Student: Here is a DUF2384 domain-containing protein from Agrococcus, with a 70-residue minibinder.

Target: MPQETAGSSQHVDPAPLSSAIGEFWPLAQTAVRLESSETELLKLVASGSVLSVVTADEQLLFPAFQFDERRVLPDLVPVLETLMPASDGWQVTQWLMTPSRQLGGRTPLETSRKGDAKFLRRLSSLAKDQAKTWARTTESR

Starting binder: NNIYAGARGSQDYLFNIVLITLFYKDFTLEDLKEVLEDKKEHLEEEDEPEFREDLKLAIKVVERLIREKQ

Computed backbone of the complex, before any changes:
């Protein structure tokens, strides 16, 4: 019985999150789209400079929403570098899609796309606070 | 989730104090000092009156928590 498989994941259904955020790209496709190598992309994963998620069958996927042309959205990179060391990609993805009153009712993702300096400053503080909260609960502090 | 997303207005002032306190109460002294510095820097940059008041409130709460942990 595939206890660590899609069956277990189906009981904790991520469908609402997946439909809201669009496509996920595998490692090789992502590297090609960024005009990069898999080795260079994995360095960005290790430094937390790109968002990646790991599936139940240990496949590495990259949410497409983070990319603009051939790079991670520039205003998202500092947020990812703050959050990814303290958490995992699924939790960060969910956080990026959660609206905030401090961001004028927008999500962190929408805020990073818009590039408004006032809201980006608020986003920076929110990310720093969230990372500190997650670091306590992940035993990586 | 986001304690800064609390309600606006005077009757929500005490509720905001409670939410901010609950959020930061378990932070370490080192983390609280970092938060304080960030909030003070942010306050110098922020121009929206309601958000400035939220920052001032958060600063007061964090300063109190720092005093309690020293």
């Amino acid at each position: 019985m595939p206890q660590e498989t899609a069956g277990s994941s189906q009981h904790v259904d991520p469908a609402p999150l997946s439909s809201a955020i669009g496509e996920f790209w595998p490692l090789a496709q992502t590297a090609v789209r960024l005009e990069s190598s898999e080795t260079e992309l994995l360095k960005l994963v290790a430094s937390g400079s790109v968002l990646s998620v790991v599936t139940a069958d240990e496949q590495l996927l990259f949410p497409a929403f983070q990319f603009d042309e051939r790079r991670v959205l520039p205003d998202l990179v500092p947020v990812l570098e703050t959050l990814m060391p303290a958490s995992d990609g699924w939790q960060v993805t969910q956080w990026l899609m959660t609206p905030s009153r401090q961001l004028g009712g927008r999500t962190p993702l929408e805020t990073s796309r818009k590039g408004d300096a006032k809201f980006l400053r608020r986003l920076s503080s929110l990310a720093k606070d969230q990372a500190k909260t997650w670091a306590r609960t992940t035993e990586s502090r | 989730n986001n304690i800064y997303a609390g309600a606006r207005g005077s009757q929500d002032y005490l509720f905001n104090i409670v939410l901010i306190t609950l959020f930061y109460k378990d932070f370490t002294l080192e983390d609280l000092k970092e938060v304080l510095e960030d909030k003070k820097e942010h306050l110098e940059e922020e121009d929206e009156p309601e958000f400035r008041e939220d920052l001032k409130l958060a600063i007061k709460v964090v300063e109190r928590l720092i005093r309690e942990k020293q």

How does the binder sit?

Tutor: Its second helix and the following loop lie along a largely basic target helix. Binder E34, D38, E45, E46 and E48 form salt bridges among target R121, R122, K128 and K132, while binder F23, Y24 and K39 meet the target's acidic D129. The binder's N-terminal loop reaches the target loop from S100 to Q102. All structures and effects here come from a structure prediction model rather than measurement, so real binding may differ.

Student: What does K39A do, in the binder's second helix?

Tutor: It is predicted to destabilize the complex. Alanine cannot make lysine's salt bridge to target D129, a likely reason, and the mutant has no reliable placement.

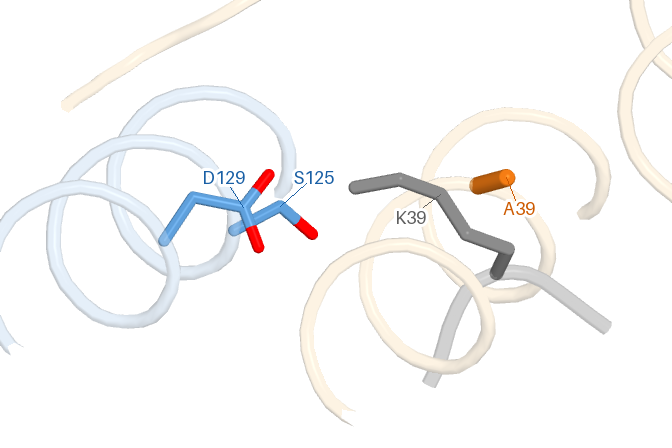
K39A laid onto the earlier pose, with the old side chain gray, the new one orange and target S125 and D129 blue. Throughout, dashed lines are the polar contacts of just the one model drawn; a bond that most other predictions lack is treated as absent in the text.

Student: What about A7K, V35M and E48D on the starting design?

Tutor: Together they are predicted to destabilize the complex. Originally, loop residue A7 grazes target R101, helical V35 rests against target K132, and loop residue E48 pairs with target R122. The mutant's pose is uncertain, and no single mutation can be blamed.

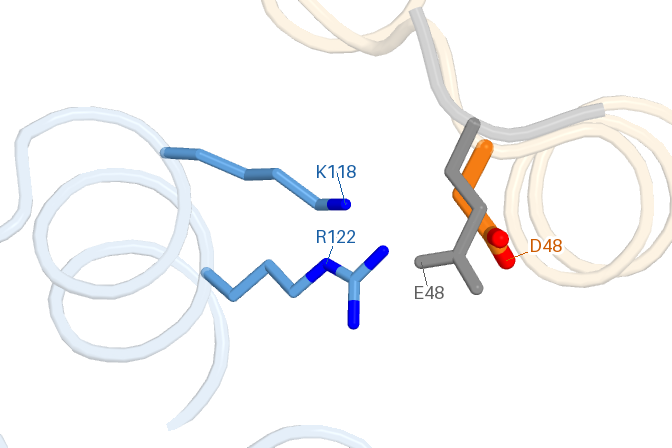
E48D near target K118 and R122.

Student: And F27I, in the loop before the second helix?

Tutor: This is predicted to stabilize the complex and becomes the best design so far. Phenylalanine lies against target K132, whereas isoleucine only brushes target R136. The pose shifts: binder L19 meets target T133, D31 forms a salt bridge with target K132, and K39 hydrogen bonds to target S125. These gains may outweigh F23 and Y24 losing hold of target D129.

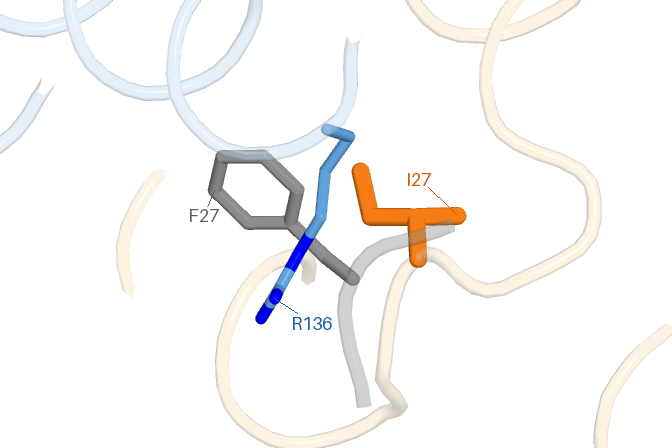
F27I near target R136, with the old binder laid onto the new pose.

Student: Keeping I27, what does D47A do?

Tutor: The prediction is a strongly destabilized complex. In the loop after the second helix, D47 pairs with target K118. Removing its charge may be why no dependable pose emerges.

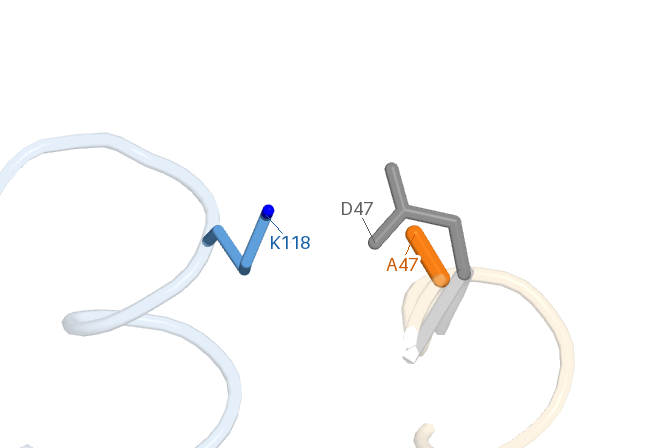
D47A laid onto the earlier pose, near target K118.

Student: How about D38Y with F51M, in the second and third helices?

Tutor: The pair is predicted to destabilize the complex greatly. D38 bridges target R121 and K128, and F51 packs against target R101, Q102 and R122. Losing either the charge or the flat aromatic surface could hurt, but the new contacts are uncertain.

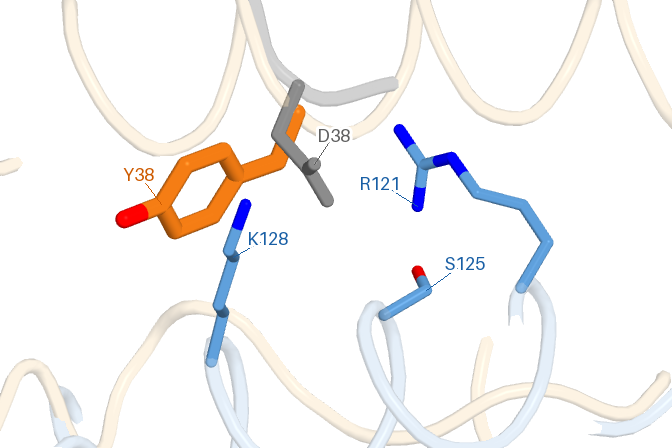
D38Y laid onto the earlier pose, near target R121, S125 and K128.

Student: And E45D, D47R and F51S?

Tutor: Strong destabilization is predicted, with no trustworthy pose. E45D shortens the helical acid reaching target R121, D47R puts a positive charge by target K118, and F51S removes the ring against target R101, Q102 and R122. Repulsion and lost packing are both plausible causes.

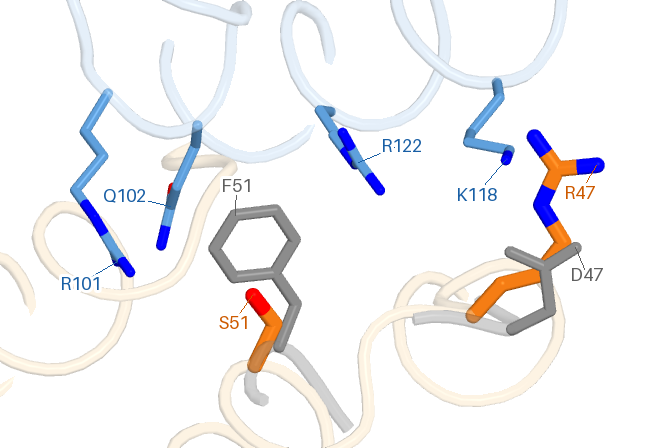
F51S and D47R laid onto the earlier pose, near target R101, Q102, K118 and R122.

Student: What happens with L22N, I27F and H42V?

Tutor: They are predicted to stabilize the complex greatly, making this the best design so far. The binder adopts a different pose, with the restored F27 against target K132. In the second helix, V42 keeps histidine's packing against target R121 but loses its contacts with R122 and S125. Position 22, in the first helix, has no lasting target contact before or after. These local contacts do not explain so large a gain.

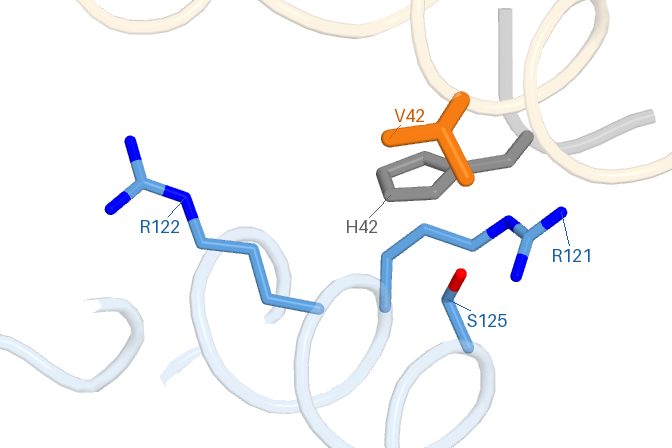
H42V near target R121, R122 and S125.

Student: Building on that mutant, what about V18P and E48D?

Tutor: This combination is predicted to stabilize the complex, and both mutations carry forward. D48 keeps the salt bridge to target R122, while neither valine nor proline at 18 steadily touches the target. As the pose shifts, binder S10 hydrogen bonds to target Q130, and Q11 meets target W95 and the backbone of T98. Proline may reshape the start of the first helix, though its effect is not isolated.

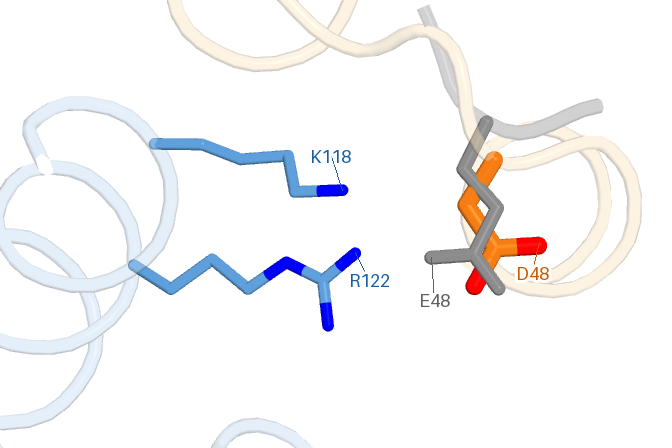
E48D with target K118 and R122.

Student: What does F23R do, in the first helix?

Tutor: Predicted stability is about the same, so F23 stays. Arginine trades packing against target D129 for hydrogen bonds to Q130 and T133. Binder D12 gains contacts with target S100 and R101, while L14 and D54 lose their bonds to target R101. The exchanges may cancel.

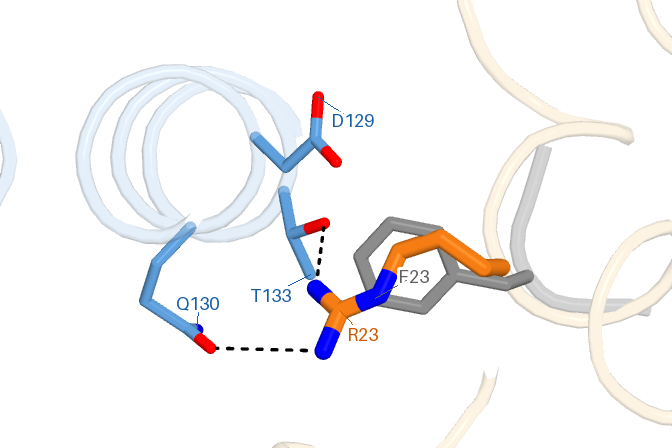
F23R near target D129, Q130 and T133.

Student: And Y24N with D38A?

Tutor: These are predicted to destabilize the complex severely, leaving its arrangement unclear. In the best design so far, Y24 on the first helix packs against and hydrogen bonds to target D129, and D38 engages target R121, S125 and K128. Asparagine probably lacks tyrosine's reach, and alanine offers no charge.

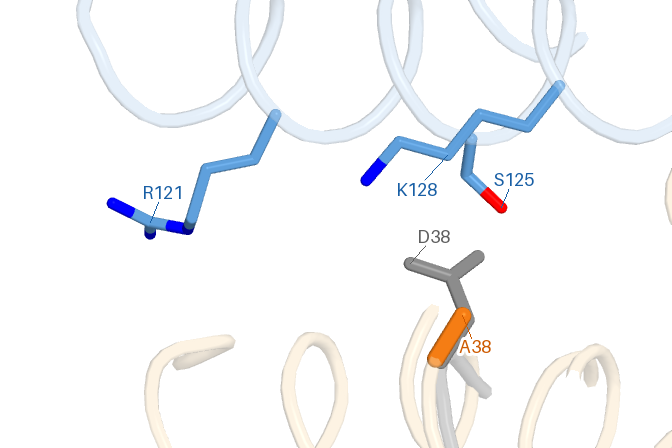
D38A near target R121, S125 and K128.

Student: How do F15Q, D31Q and E34Y fare?

Tutor: The complex is predicted to be destabilized. Loop residue Q15 keeps the packing against target R101 and adds a hydrogen bond, and Q31 still touches target K132. But Y34, on the second helix, loses glutamate's salt bridge and packing with K132, and binder S10, Q11 and L14 lose hydrogen bonds. The losses seem to dominate.

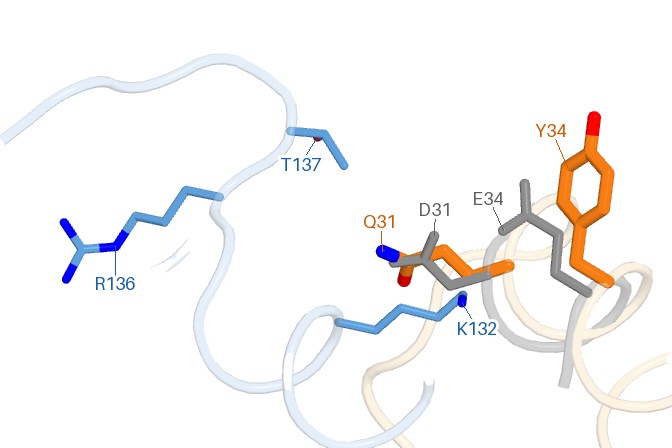
D31Q and E34Y near target K132, R136 and T137.

Student: What about F15I alone?

Tutor: It leaves predicted stability essentially unchanged and is not kept. Isoleucine only skims target R101, where phenylalanine packs, and binder S10 loses its hydrogen bond to target Q130. Neither contact appears essential.

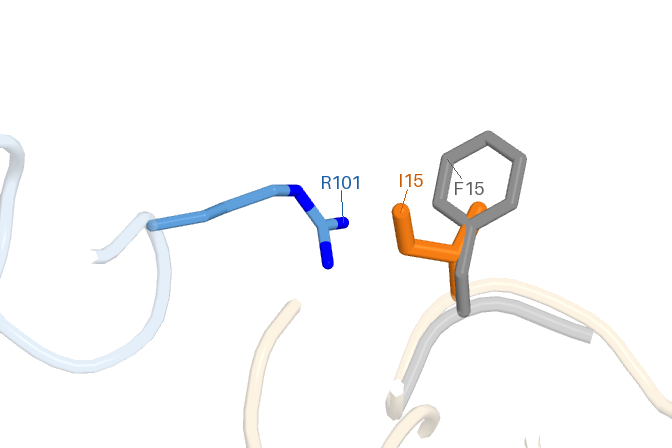
F15I near target R101.

Student: And K39A with E46R?

Tutor: A large destabilization is predicted, and the binder cannot be placed reliably. K39A removes bonds to target S125 and D129. Loop residue E46 lies against target K118 and pairs with R122, so an arginine there probably meets repulsion.

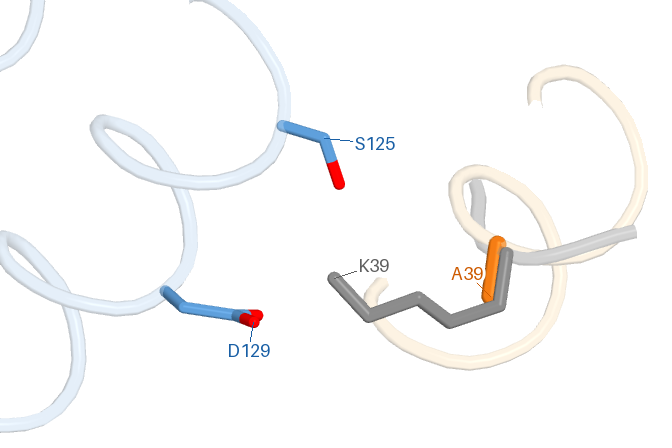
K39A overlaid on the earlier pose, with target S125 and D129.

Student: What comes of D12L, Y24T and D31V?

Tutor: They are predicted to destabilize the complex sharply. Beforehand, loop residue D12 hydrogen bonds to the backbone of target R101, Y24 holds target D129, and D31 touches target K132. Leucine's side chain cannot hydrogen bond and threonine is short, but without a credible pose these remain possible explanations.

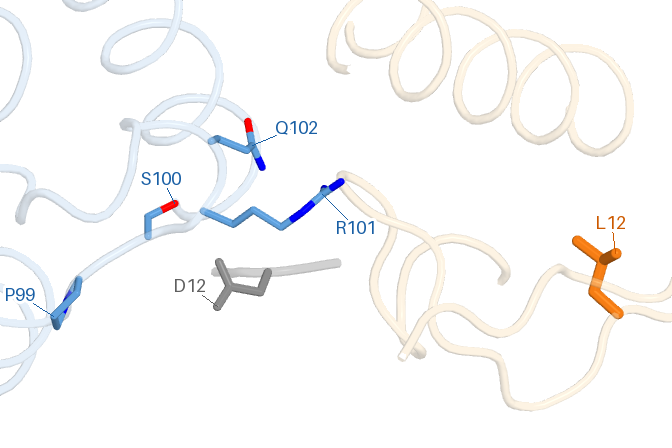
D12L laid onto the earlier pose, near target P99, S100, R101 and Q102.

Student: How about Q11N, E46D and D47W, all in loops?

Tutor: Little change in stability is predicted, so none is adopted. N11 retains contacts with target W95, T98 and S100, adding a hydrogen bond to W95, and D46 still pairs with target R122. W47 loses the salt bridge to target K118, so that bridge seems dispensable or compensated here, despite the D47A result in an earlier pose.

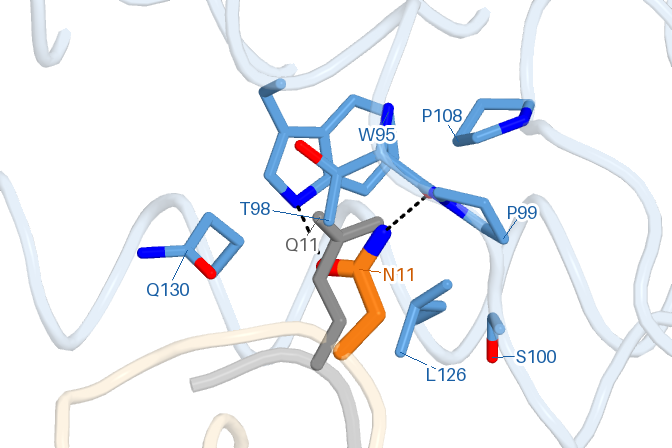
Q11N among target residues including W95, T98 and S100.

Student: And K39M?

Tutor: That mutation is predicted to destabilize the complex greatly, with no clear pose. Methionine is about lysine's size but lacks the charged amine that bonds to target S125 and D129. Together with K39A, this suggests that bulk cannot replace the charge.

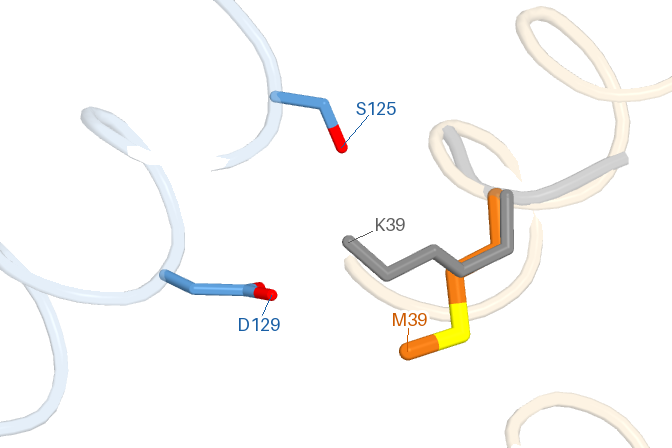
K39M laid onto the earlier pose, near target S125 and D129.

Student: Which design is best overall?

Tutor: The one carrying V18P, L22N, H42V and E48D, with position 27 back to phenylalanine. Its interface is modelled with confidence, and its complex is predicted to be far more stable than the starting one.

Final binder: NNIYAGARGSQDYLFNIPLITNFYKDFTLEDLKEVLEDKKEVLEEEDDPEFREDLKLAIKVVERLIREKQ

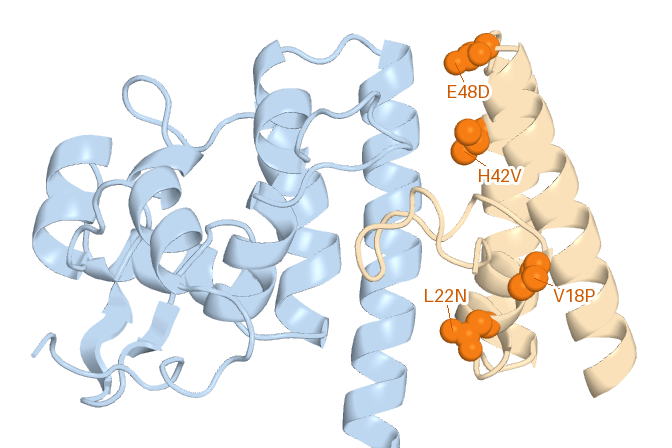
The final complex, with the target pale blue, the binder pale orange and side chains that differ from the start as orange spheres.

Student: So what does this target want from a binder?

Tutor: The predictions favor acids along its basic helix: binder E34 by target K132, D38 by target R121 and K128, and aspartate or glutamate at 46 and 48 by target R122. The clearest single requirement is the opposite charge, binder K39 facing target D129. Binder aromatics Y24, against target D129, and F51, against target Q102 and R122, also look worth keeping, although they, like those acids, change only in combinations.

The favored pose also lays binder residues 10 to 15 along the target around W95 and the loop from T98 to Q102, with an amide side chain at 11 and aspartate at 12. P18, N22 and V42 accompany that pose without earning individual credit, and positions 15 and 23 tolerate some change. The predictions argue against neutralizing K39, shrinking Y24 or F51, and replacing the acids at 34, 38 or 46 with neutral or positive side chains.